Mutating a nanobody against a BamE domain protein

The target was an outer membrane protein assembly factor BamE domain-containing protein from Gammaproteobacteria.

Target sequence: MSSVFSSRTGTEVTTEQLASFKFGKTTREDVVSAIGNPTRKSELMGKEIWTYYFTMSTALGANRDENTVFEFDKKGVLLNAYKAGAMPGDSGNPLLNAAGR

Starting nanobody, numbered sequentially rather than by an antibody scheme: QVQLVETGGGLVQTGGSLRLSCKASGRTDNVNIMGWFRQAPGKERDFVAKINLFIDTTTYADSVKGRFTISRDNASNMVYLLMNNLKPEDTAVYYCAARSIFGRPGSGPESYDYWGQGTQVTVSS

Predicted structure:
């Protein structure tokens, strides 16, 4: 089947993939092994920030446009991972919030 | 914090051209999308065009495709909107907008964290 009906750019990070990462244990190398290199690396408030940008268009006009953000401490250990636009005050991990922690 | 300043608005005849510029300053390294919106009197602020600064993809509203071009200068934190074949319907205040990597996805104004003050574009018959 031709891909002419949709256009996908960047790296989609699924909810299942996010659930596979462990805060305080997963390393930068683990994330690269699972989903590849980020679209962009940056820094904020002493944390290393990785952004995975994903966009998709279809012939029907539906569009997706999202960032998935990973925050690492100075030792390269994952502190947080989430889809951008998460509610303030949440852990940033929808599965931890859904589990009632 | 990011500040956006638009320039290049003005009065032009139908069929004419203008180029709008937007200068971004401040902490711009986490801004991944910049774009343009416009608002005519009595109407909502409508999407015009955007560019993803990480991968250089562009998106346009249907009403401006083929006439408007968004571009950027890598070195200067400038984003441009070249507007050709202008029509009276293009008359509006044009706003530059920016979304950080943390911003809410979407096509509407609610998905943009920073806004300029706007520049008036008036297209006369």
């Amino acid at each position: 089947m031709s891909s002419v009906f949709s256009s996908r750019t960047g790296t989609e990070v699924t909810t299942e993939q996010l659930a596979s990462f462990k805060f305080g244990k997963t390393t930068r190398e683990d994330v690269v092994s699972a989903i590849g290199n980020p679209t962009r690396k940056s820094e904020l408030m002493g944390k290393e920030i990785w952004t995975y940008y994903f966009t998709m268009s279809t012939a029907l006009g539906a569009n997706r446009d999202e960032n998935t953000v990973f925050e690492f401490d100075k030792k390269g250990v994952l502190l947080n991972a989430y889809k951008a636009g998460a509610m303030p005050g949440d852990s940033g991990n929808p599965l931890l919030n859904a589990a009632g922690r | 914090q990011v500040q956006l300043v638009e320039t290049g608005g003005g009065l032009v005849q139908t069929g004419g051209s203008l180029r709008l510029s937007c200068k971004a300053s401040g902490r711009t390294d986490n801004v991944n999308i910049m774009g343009w919106f416009r608002q005519a009197p009595g109407k909502e602020r409508d999407f015009v065009a955007k560019i993803n600064l990480f991968i250089d993809t562009t998106t346009y509203a249907d009403s401006v495709k083929g006439r408007f071009t968004i571009s950027r200068d890598n070195a200067s934190n400038m984003v441009y909107l070249l507007m050709n074949n202008l029509k009276p319907e293009d008359t509006a205040v044009y706003y530059c907008a920016a979304r950080s990597i943390f911003g809410r996805p979407g096509s509407g104004p609610e998905s943009y964290d920073y806004w300029g003050q706007g520049t008036q574009v008036t297209v006369s018959s």

All structures and binding effects here were predicted by a model, and experiments might show something different.

The first step mutated the nanobody's valine 31 to glutamate and phenylalanine 54 to tryptophan. Together they were predicted to be harmless, with no clear benefit. Neither side chain at position 31 held a steady contact, and Trp54 lay against the same target residues as phenylalanine had: Thr39, Arg40 and Thr51. Although the binder's Asp29 gained a salt bridge to target Arg40, the starting sequence remained the working design.

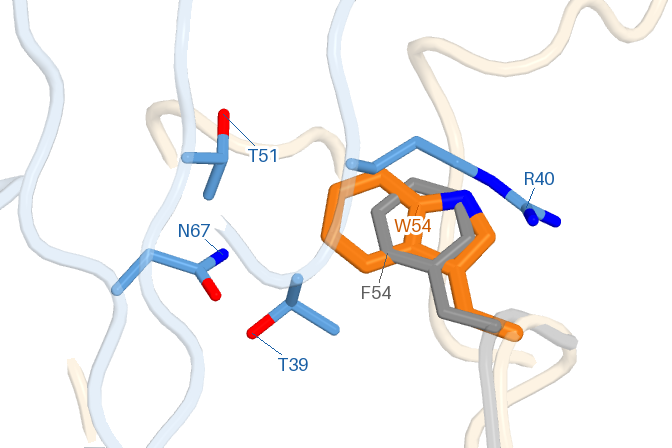
Phenylalanine 54 to tryptophan near target Thr39, Arg40 and Thr51, with the old side chain gray, the new one orange and the target's residues blue. Throughout, dashed lines are the polar contacts of just the one model drawn; the text counts only contacts that most of the models share.

The next step paired phenylalanine 54 to tryptophan with glycine 103 to threonine. This was predicted to improve binding greatly, and both mutations entered the working design. Trp54 kept the same partners, while Thr103, like glycine, only grazed target Ala84 and Gly85. Elsewhere, binder Asn30 gained a hydrogen bond to the backbone of target Glu43, and binder Ile33 and Thr57 settled against target Tyr53 and Thr9, respectively. The larger ring may cover more surface, and threonine may stiffen the CDR3 loop, but neither mutation was tested alone.

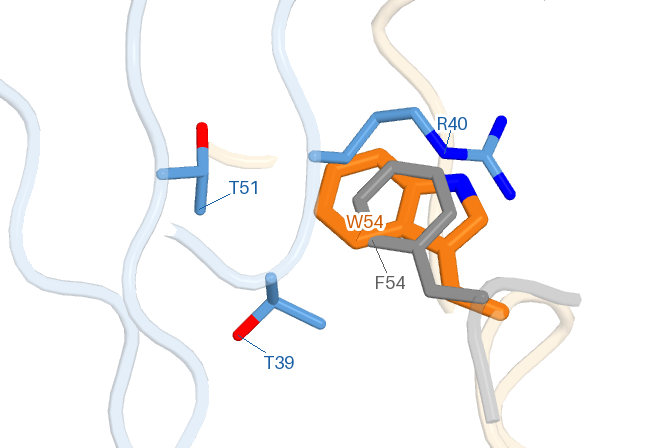
Phenylalanine 54 to tryptophan beside target Thr39, Arg40 and Thr51.

Mutating isoleucine 101 to glutamine and arginine 104 to histidine, both in CDR3, made the nanobody much less likely to bind, by the model. Ile101 had packed against target Thr51 and Asn67, whereas glutamine formed hydrogen bonds there. His104 hardly reached target Gly85, on which arginine had rested, and binder Asn30 lost its hydrogen bonds. New polar contacts must pay for displacing water and may not have made up for the lost packing.

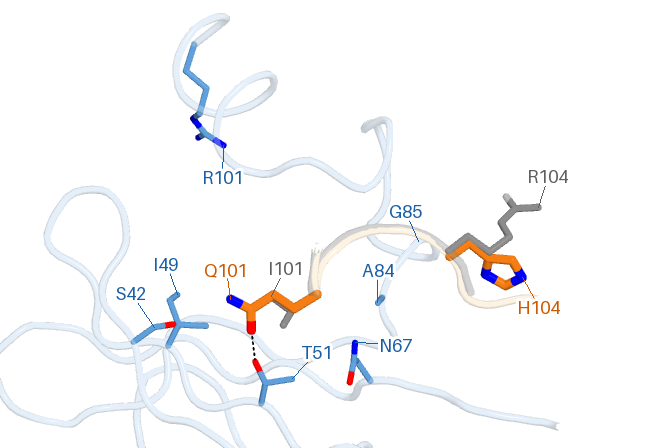
Isoleucine 101 to glutamine and arginine 104 to histidine, with target Thr51, Asn67, Ala84 and Gly85.

Aspartate 29 to glutamine, combined with phenylalanine 102 to methionine, was predicted to impair binding severely. Gln29 made more contact than aspartate, resting on target Ser42 and hydrogen bonding to the backbone of Glu43. Met102 kept phenylalanine's backbone hydrogen bond to target Gly85 and its packing on Val69 and Tyr82, but lost Leu44. A flexible chain probably filled this hydrophobic site less well than a broad ring.

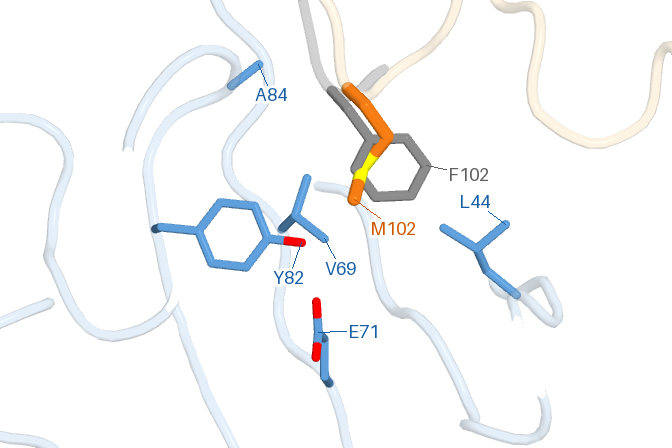
Phenylalanine 102 to methionine among target Leu44, Val69 and Tyr82.

Isoleucine 55 to threonine and threonine 103 to asparagine came next, and were predicted to be very harmful. The model could not place this variant reliably, so its contacts were unknown. In the working design, Ile55 in CDR2 leaned on target Tyr53, a ring that a smaller, more polar residue might cover poorly. Thr103 had made little contact, so any role it played was probably in loop shape.

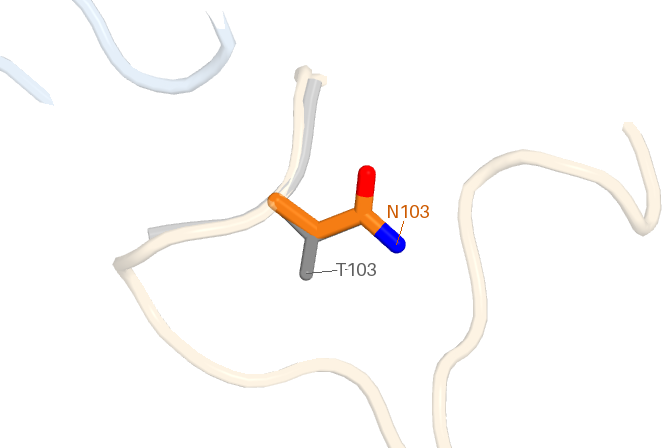
Threonine 103 to asparagine, with the variant overlaid on the earlier pose and no target residue near enough to draw.

With asparagine 30 mutated to histidine and serine 100 to tyrosine, the nanobody was more likely to bind, by the model. His30 in CDR1 kept the hydrogen bond to target Ser42 and gave up the one to Glu43, while its ring packed against Ser42, Leu44 and Leu95. Ser100 had only brushed target Asn67, but tyrosine reached the helical Leu95 and Leu96. Binder Phe102 also gained contact with Leu95. Burying these leucines under rings plausibly explained the gain, and both mutations were carried forward.

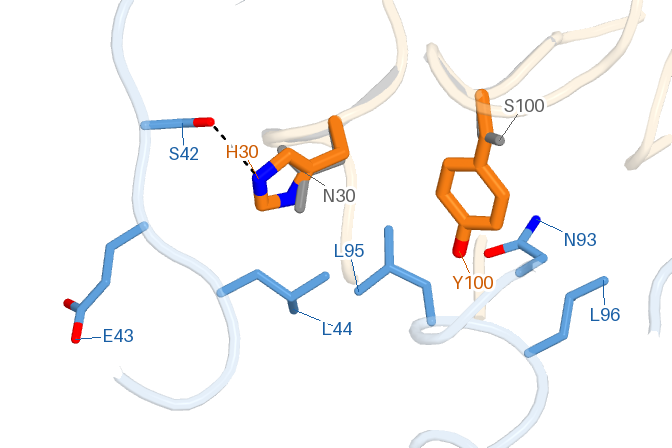
Asparagine 30 to histidine and serine 100 to tyrosine near target Ser42, Leu44, Leu95 and Leu96, with the old binder overlaid on the new pose.

A step in CDR2 changed leucine 53 to tryptophan and tryptophan 54 to phenylalanine. It was predicted to impair binding sharply. Binder position 53 had no lasting target contact with either residue. Phe54 retained target Arg40 but lost Thr39 and Thr51, although binder Ile55 picked up Thr39. The ring had in effect been enlarged where it met no target and shrunk where it did.

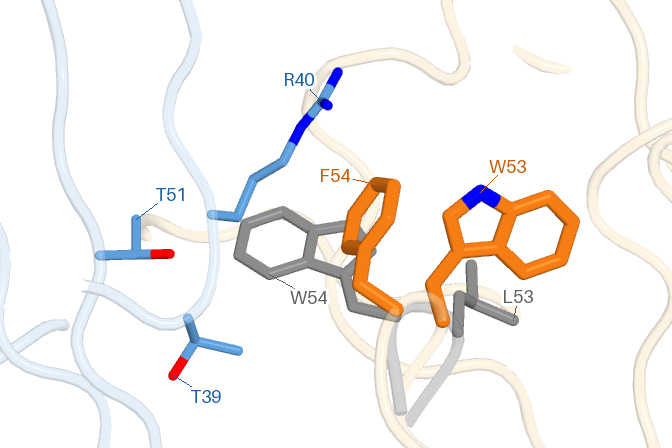
Leucine 53 to tryptophan and tryptophan 54 to phenylalanine, with target Thr39, Arg40 and Thr51.

Tryptophan 54 to tyrosine, together with tyrosine 100 to threonine, was predicted to do considerable harm. Tyr54 kept tryptophan's partners, but Thr100 lost target Leu95 and Leu96 and scarcely met Asn67. The binder shifted, and its His30, Ile33 and Thr57 each lost packing. Threonine was presumably too short to reach the helix, though the smaller ring at 54 may also have contributed.

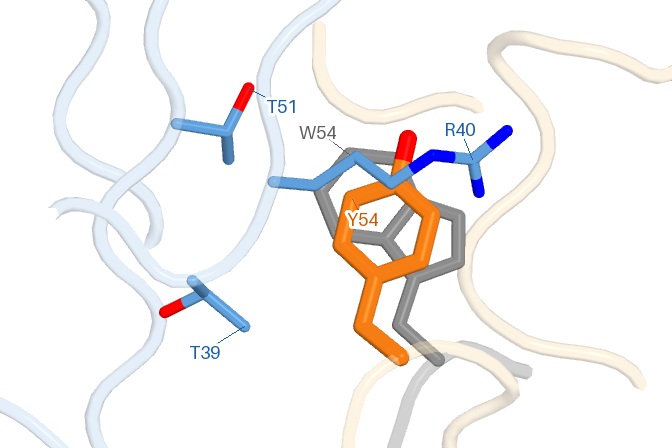
Tryptophan 54 to tyrosine beside target Thr39, Arg40 and Thr51.

The model judged binding less likely after tyrosine 100 to serine and proline 105 to serine. Ser100 gave up the helical leucines. Pro105 had rested on target Asp65 and Glu66, whereas serine engaged only Asp65, hydrogen bonding to its side chain and backbone. Binder Ile101 also lost its backbone hydrogen bond to target Asn67. The new bonds apparently did not offset these losses.

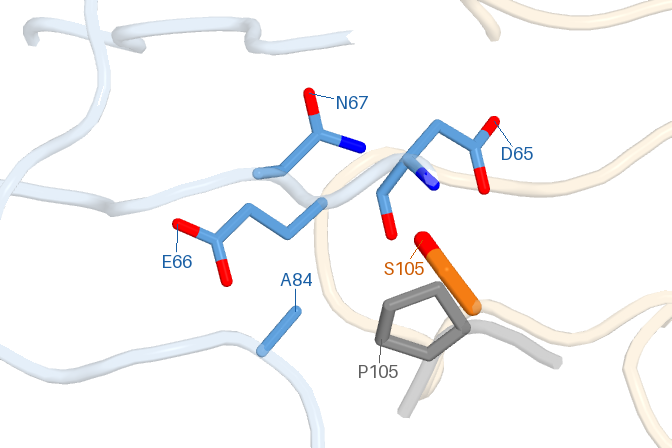
Proline 105 to serine near target Asp65, Glu66 and Asn67.

Arginine 99 to asparagine and aspartate 113 to threonine, both in CDR3, were predicted to be strongly harmful, and no dependable pose emerged. Arg99 had formed a salt bridge with target Asp65, which the shorter, neutral asparagine could not reproduce. Asp113 had no steady target contact. The lost charge pair was thus the more obvious suspect, although an effect on loop shape remained possible.

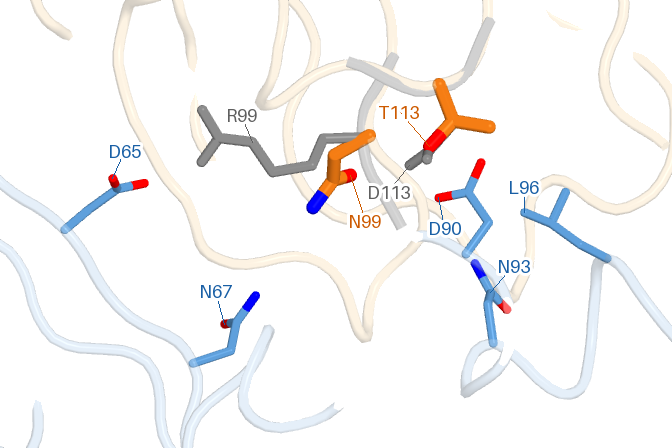
Arginine 99 to asparagine and aspartate 113 to threonine, overlaid on the earlier pose, with target Asp65, Asn67 and Asp90.

Tryptophan 54 to phenylalanine was then combined with isoleucine 55 to leucine, and the pair was predicted to impair binding greatly. Phe54 kept all of tryptophan's partners, and Leu55 held target Tyr53 while adding Thr39. The contacts did not explain this result. Even conservative substitutions may alter how closely surfaces fit without breaking a contact.

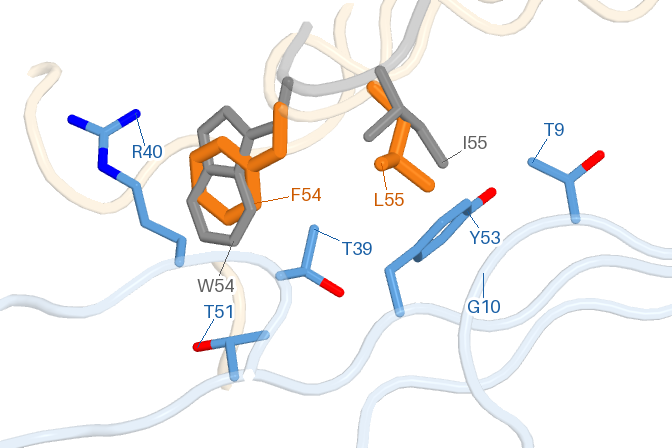
Tryptophan 54 to phenylalanine and isoleucine 55 to leucine, with target Thr39, Arg40, Thr51 and Tyr53.

Threonine 57 to isoleucine and phenylalanine 102 to methionine left the nanobody far less likely to bind, by the model. Ile57 stayed against target Thr9 but lost Thr55. Met102 kept its backbone bond and target Val69, Tyr82 and Asn93, but lost Leu44 and Leu95. Methionine had now missed Leu44 with different partner mutations, strengthening the inference that this site suited a ring.

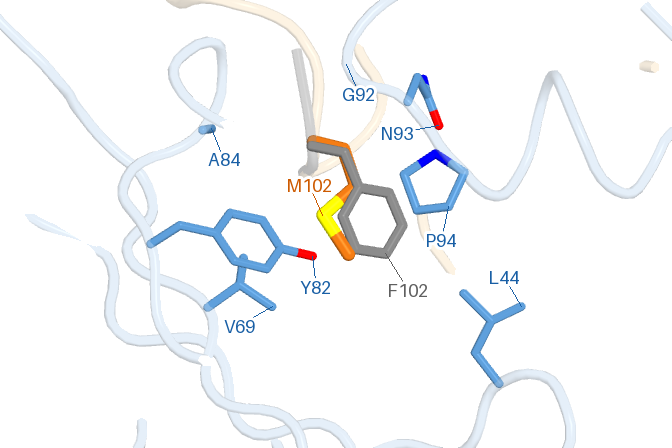
Phenylalanine 102 to methionine among target Leu44, Val69, Tyr82 and Asn93.

Another step changed both isoleucine 101 and phenylalanine 102 to leucine. A large impairment of binding was predicted, and the binder's placement became uncertain. The original pair had packed on target Thr51 and the patch around Val69, while their backbones bonded to Asn67 and Gly85. Since leucine is also hydrophobic, side-chain shape probably mattered at one or both positions.

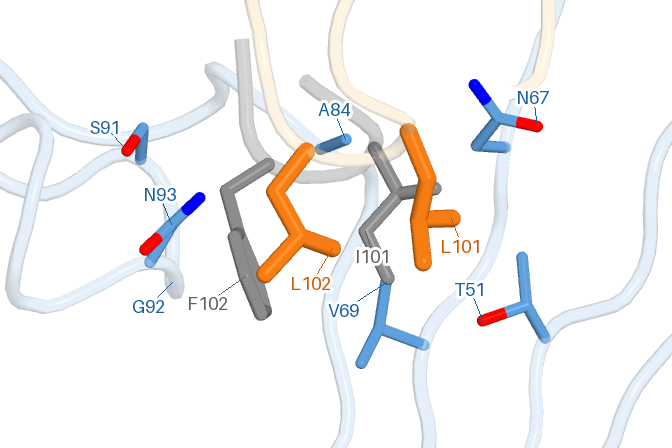
Isoleucine 101 and phenylalanine 102, each mutated to leucine, with target Thr51, Asn67 and Val69.

Isoleucine 55 to glycine with arginine 99 to proline was predicted to be highly harmful. The packing on target Tyr53 and the salt bridge to Asp65 both vanished, and the nanobody adopted a different pose in which neither new residue made steady contact. Glycine loosens a backbone and proline constrains it, so both loops may also have changed shape.

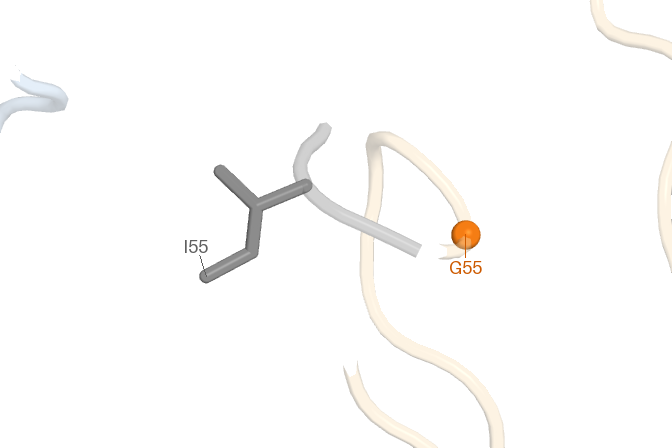
Isoleucine 55 to glycine, with the old binder overlaid on the new pose and no target residue within drawing range.

Binding became much less likely, by the model, with histidine 30 to glutamine and threonine 57 to tryptophan. No trustworthy pose was available to show why. Glutamine can hydrogen bond but lacks the ring that had rested on target Leu44 and Leu95. Tryptophan may have been too bulky for threonine's place against target Thr9 and Thr55.

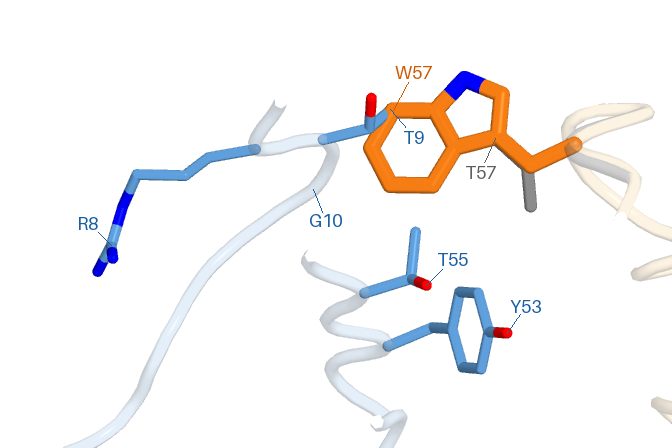
Threonine 57 to tryptophan, overlaid on the earlier pose, near target Thr9, Tyr53 and Thr55.

Mutating threonine 59 to aspartate and proline 105 to tyrosine was predicted to impair binding heavily, again leaving the pose unresolved. Thr59 had touched target Asn63, and Pro105 had lain against Asp65 and Glu66. An added negative charge might have been repelled by this acidic stretch, or tyrosine might have crowded it.

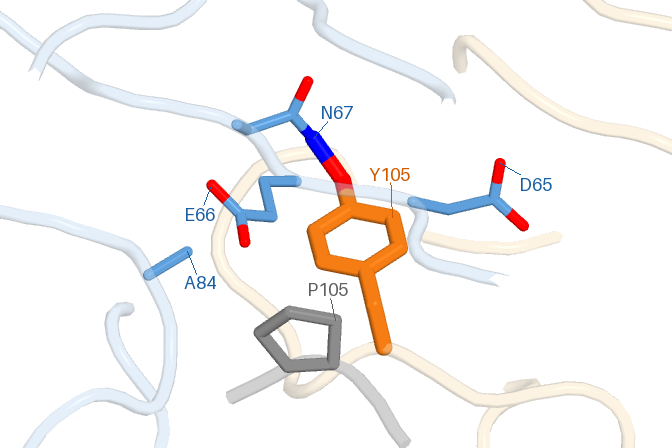
Proline 105 to tyrosine beside target Asp65, Glu66 and Asn67.

The pairing of arginine 27 to lysine with lysine 50 to methionine was predicted to be very harmful, and the model found no convincing placement. Arg27 had only skimmed target Leu44 and Leu95, and lysine preserved its charge. Lys50, however, had formed a salt bridge with target Asp65. Its replacement by uncharged methionine seemed the likelier cause.

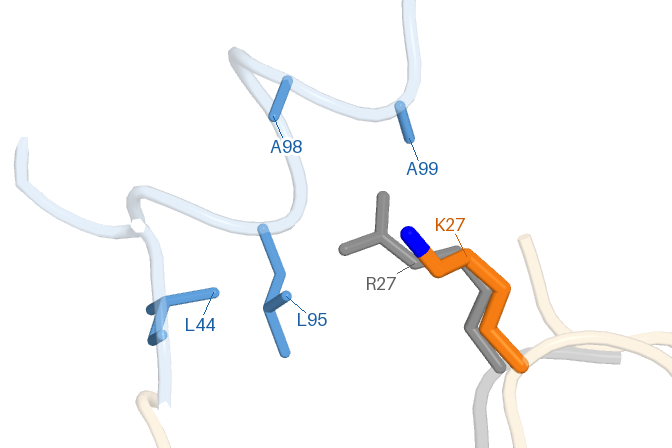
Arginine 27 to lysine, overlaid on the earlier pose, near target Leu44 and Leu95.

Threonine 57 and tyrosine 100 were each mutated to methionine, which was predicted to impair binding. Met57 preserved the contacts with target Thr9 and Thr55, but Met100 left Leu95 and Leu96 and only grazed Asn67 and Asn93. Binder Phe102 also lost target Leu95, and binder Arg104 lost a hydrogen bond to target Gly85. Like serine and threonine, methionine seemed unable to stand in for the ring at 100.

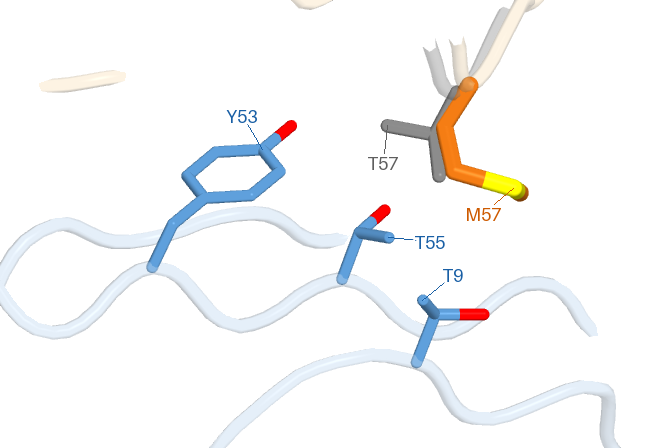
Threonine 57 to methionine near target Thr9, Tyr53 and Thr55.

The best design overall therefore carried asparagine 30 to histidine, phenylalanine 54 to tryptophan, serine 100 to tyrosine and glycine 103 to threonine. Its interface was confidently modelled, and it was far more likely to bind than the starting nanobody, by the model.

Final sequence: QVQLVETGGGLVQTGGSLRLSCKASGRTDHVNIMGWFRQAPGKERDFVAKINLWIDTTTYADSVKGRFTISRDNASNMVYLLMNNLKPEDTAVYYCAARYIFTRPGSGPESYDYWGQGTQVTVSS

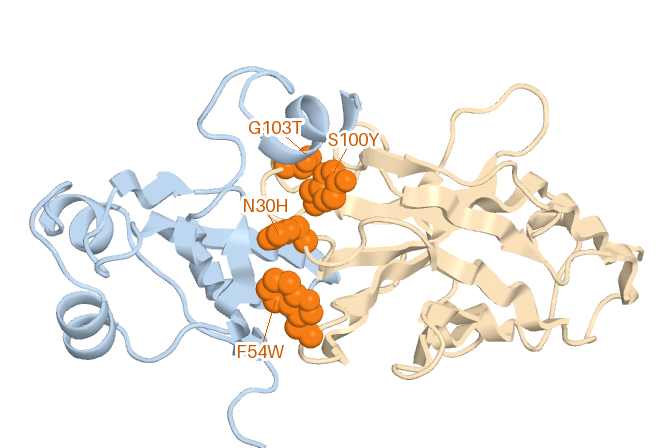
The whole final complex, with the target pale blue, the binder pale orange and the side chains that differ from the start as orange spheres.

Because mutations came in pairs, the preferences of individual positions remained inferences. The predictions favored rings over the target's hydrophobic surface: binder Phe102 against Leu44, Val69 and Tyr82, binder Tyr100 against Leu95 and Leu96, and binder His30 against Leu44 and Leu95, with a hydrogen bond to Ser42. They also favored binder Trp54 over target Thr39, Arg40 and Thr51, at least alongside binder Thr103.

Around these rings, the favored binder had isoleucines at 55 and 101 against target Tyr53 and Thr51, compact residues at Thr57, Thr59 and Pro105, and positive charges at Lys50 and Arg99 paired with target Asp65. The predictions argued against shrinking or removing the rings, neutralizing either charge, trading close packing for polar contacts, or assuming that one hydrophobic side chain could replace another.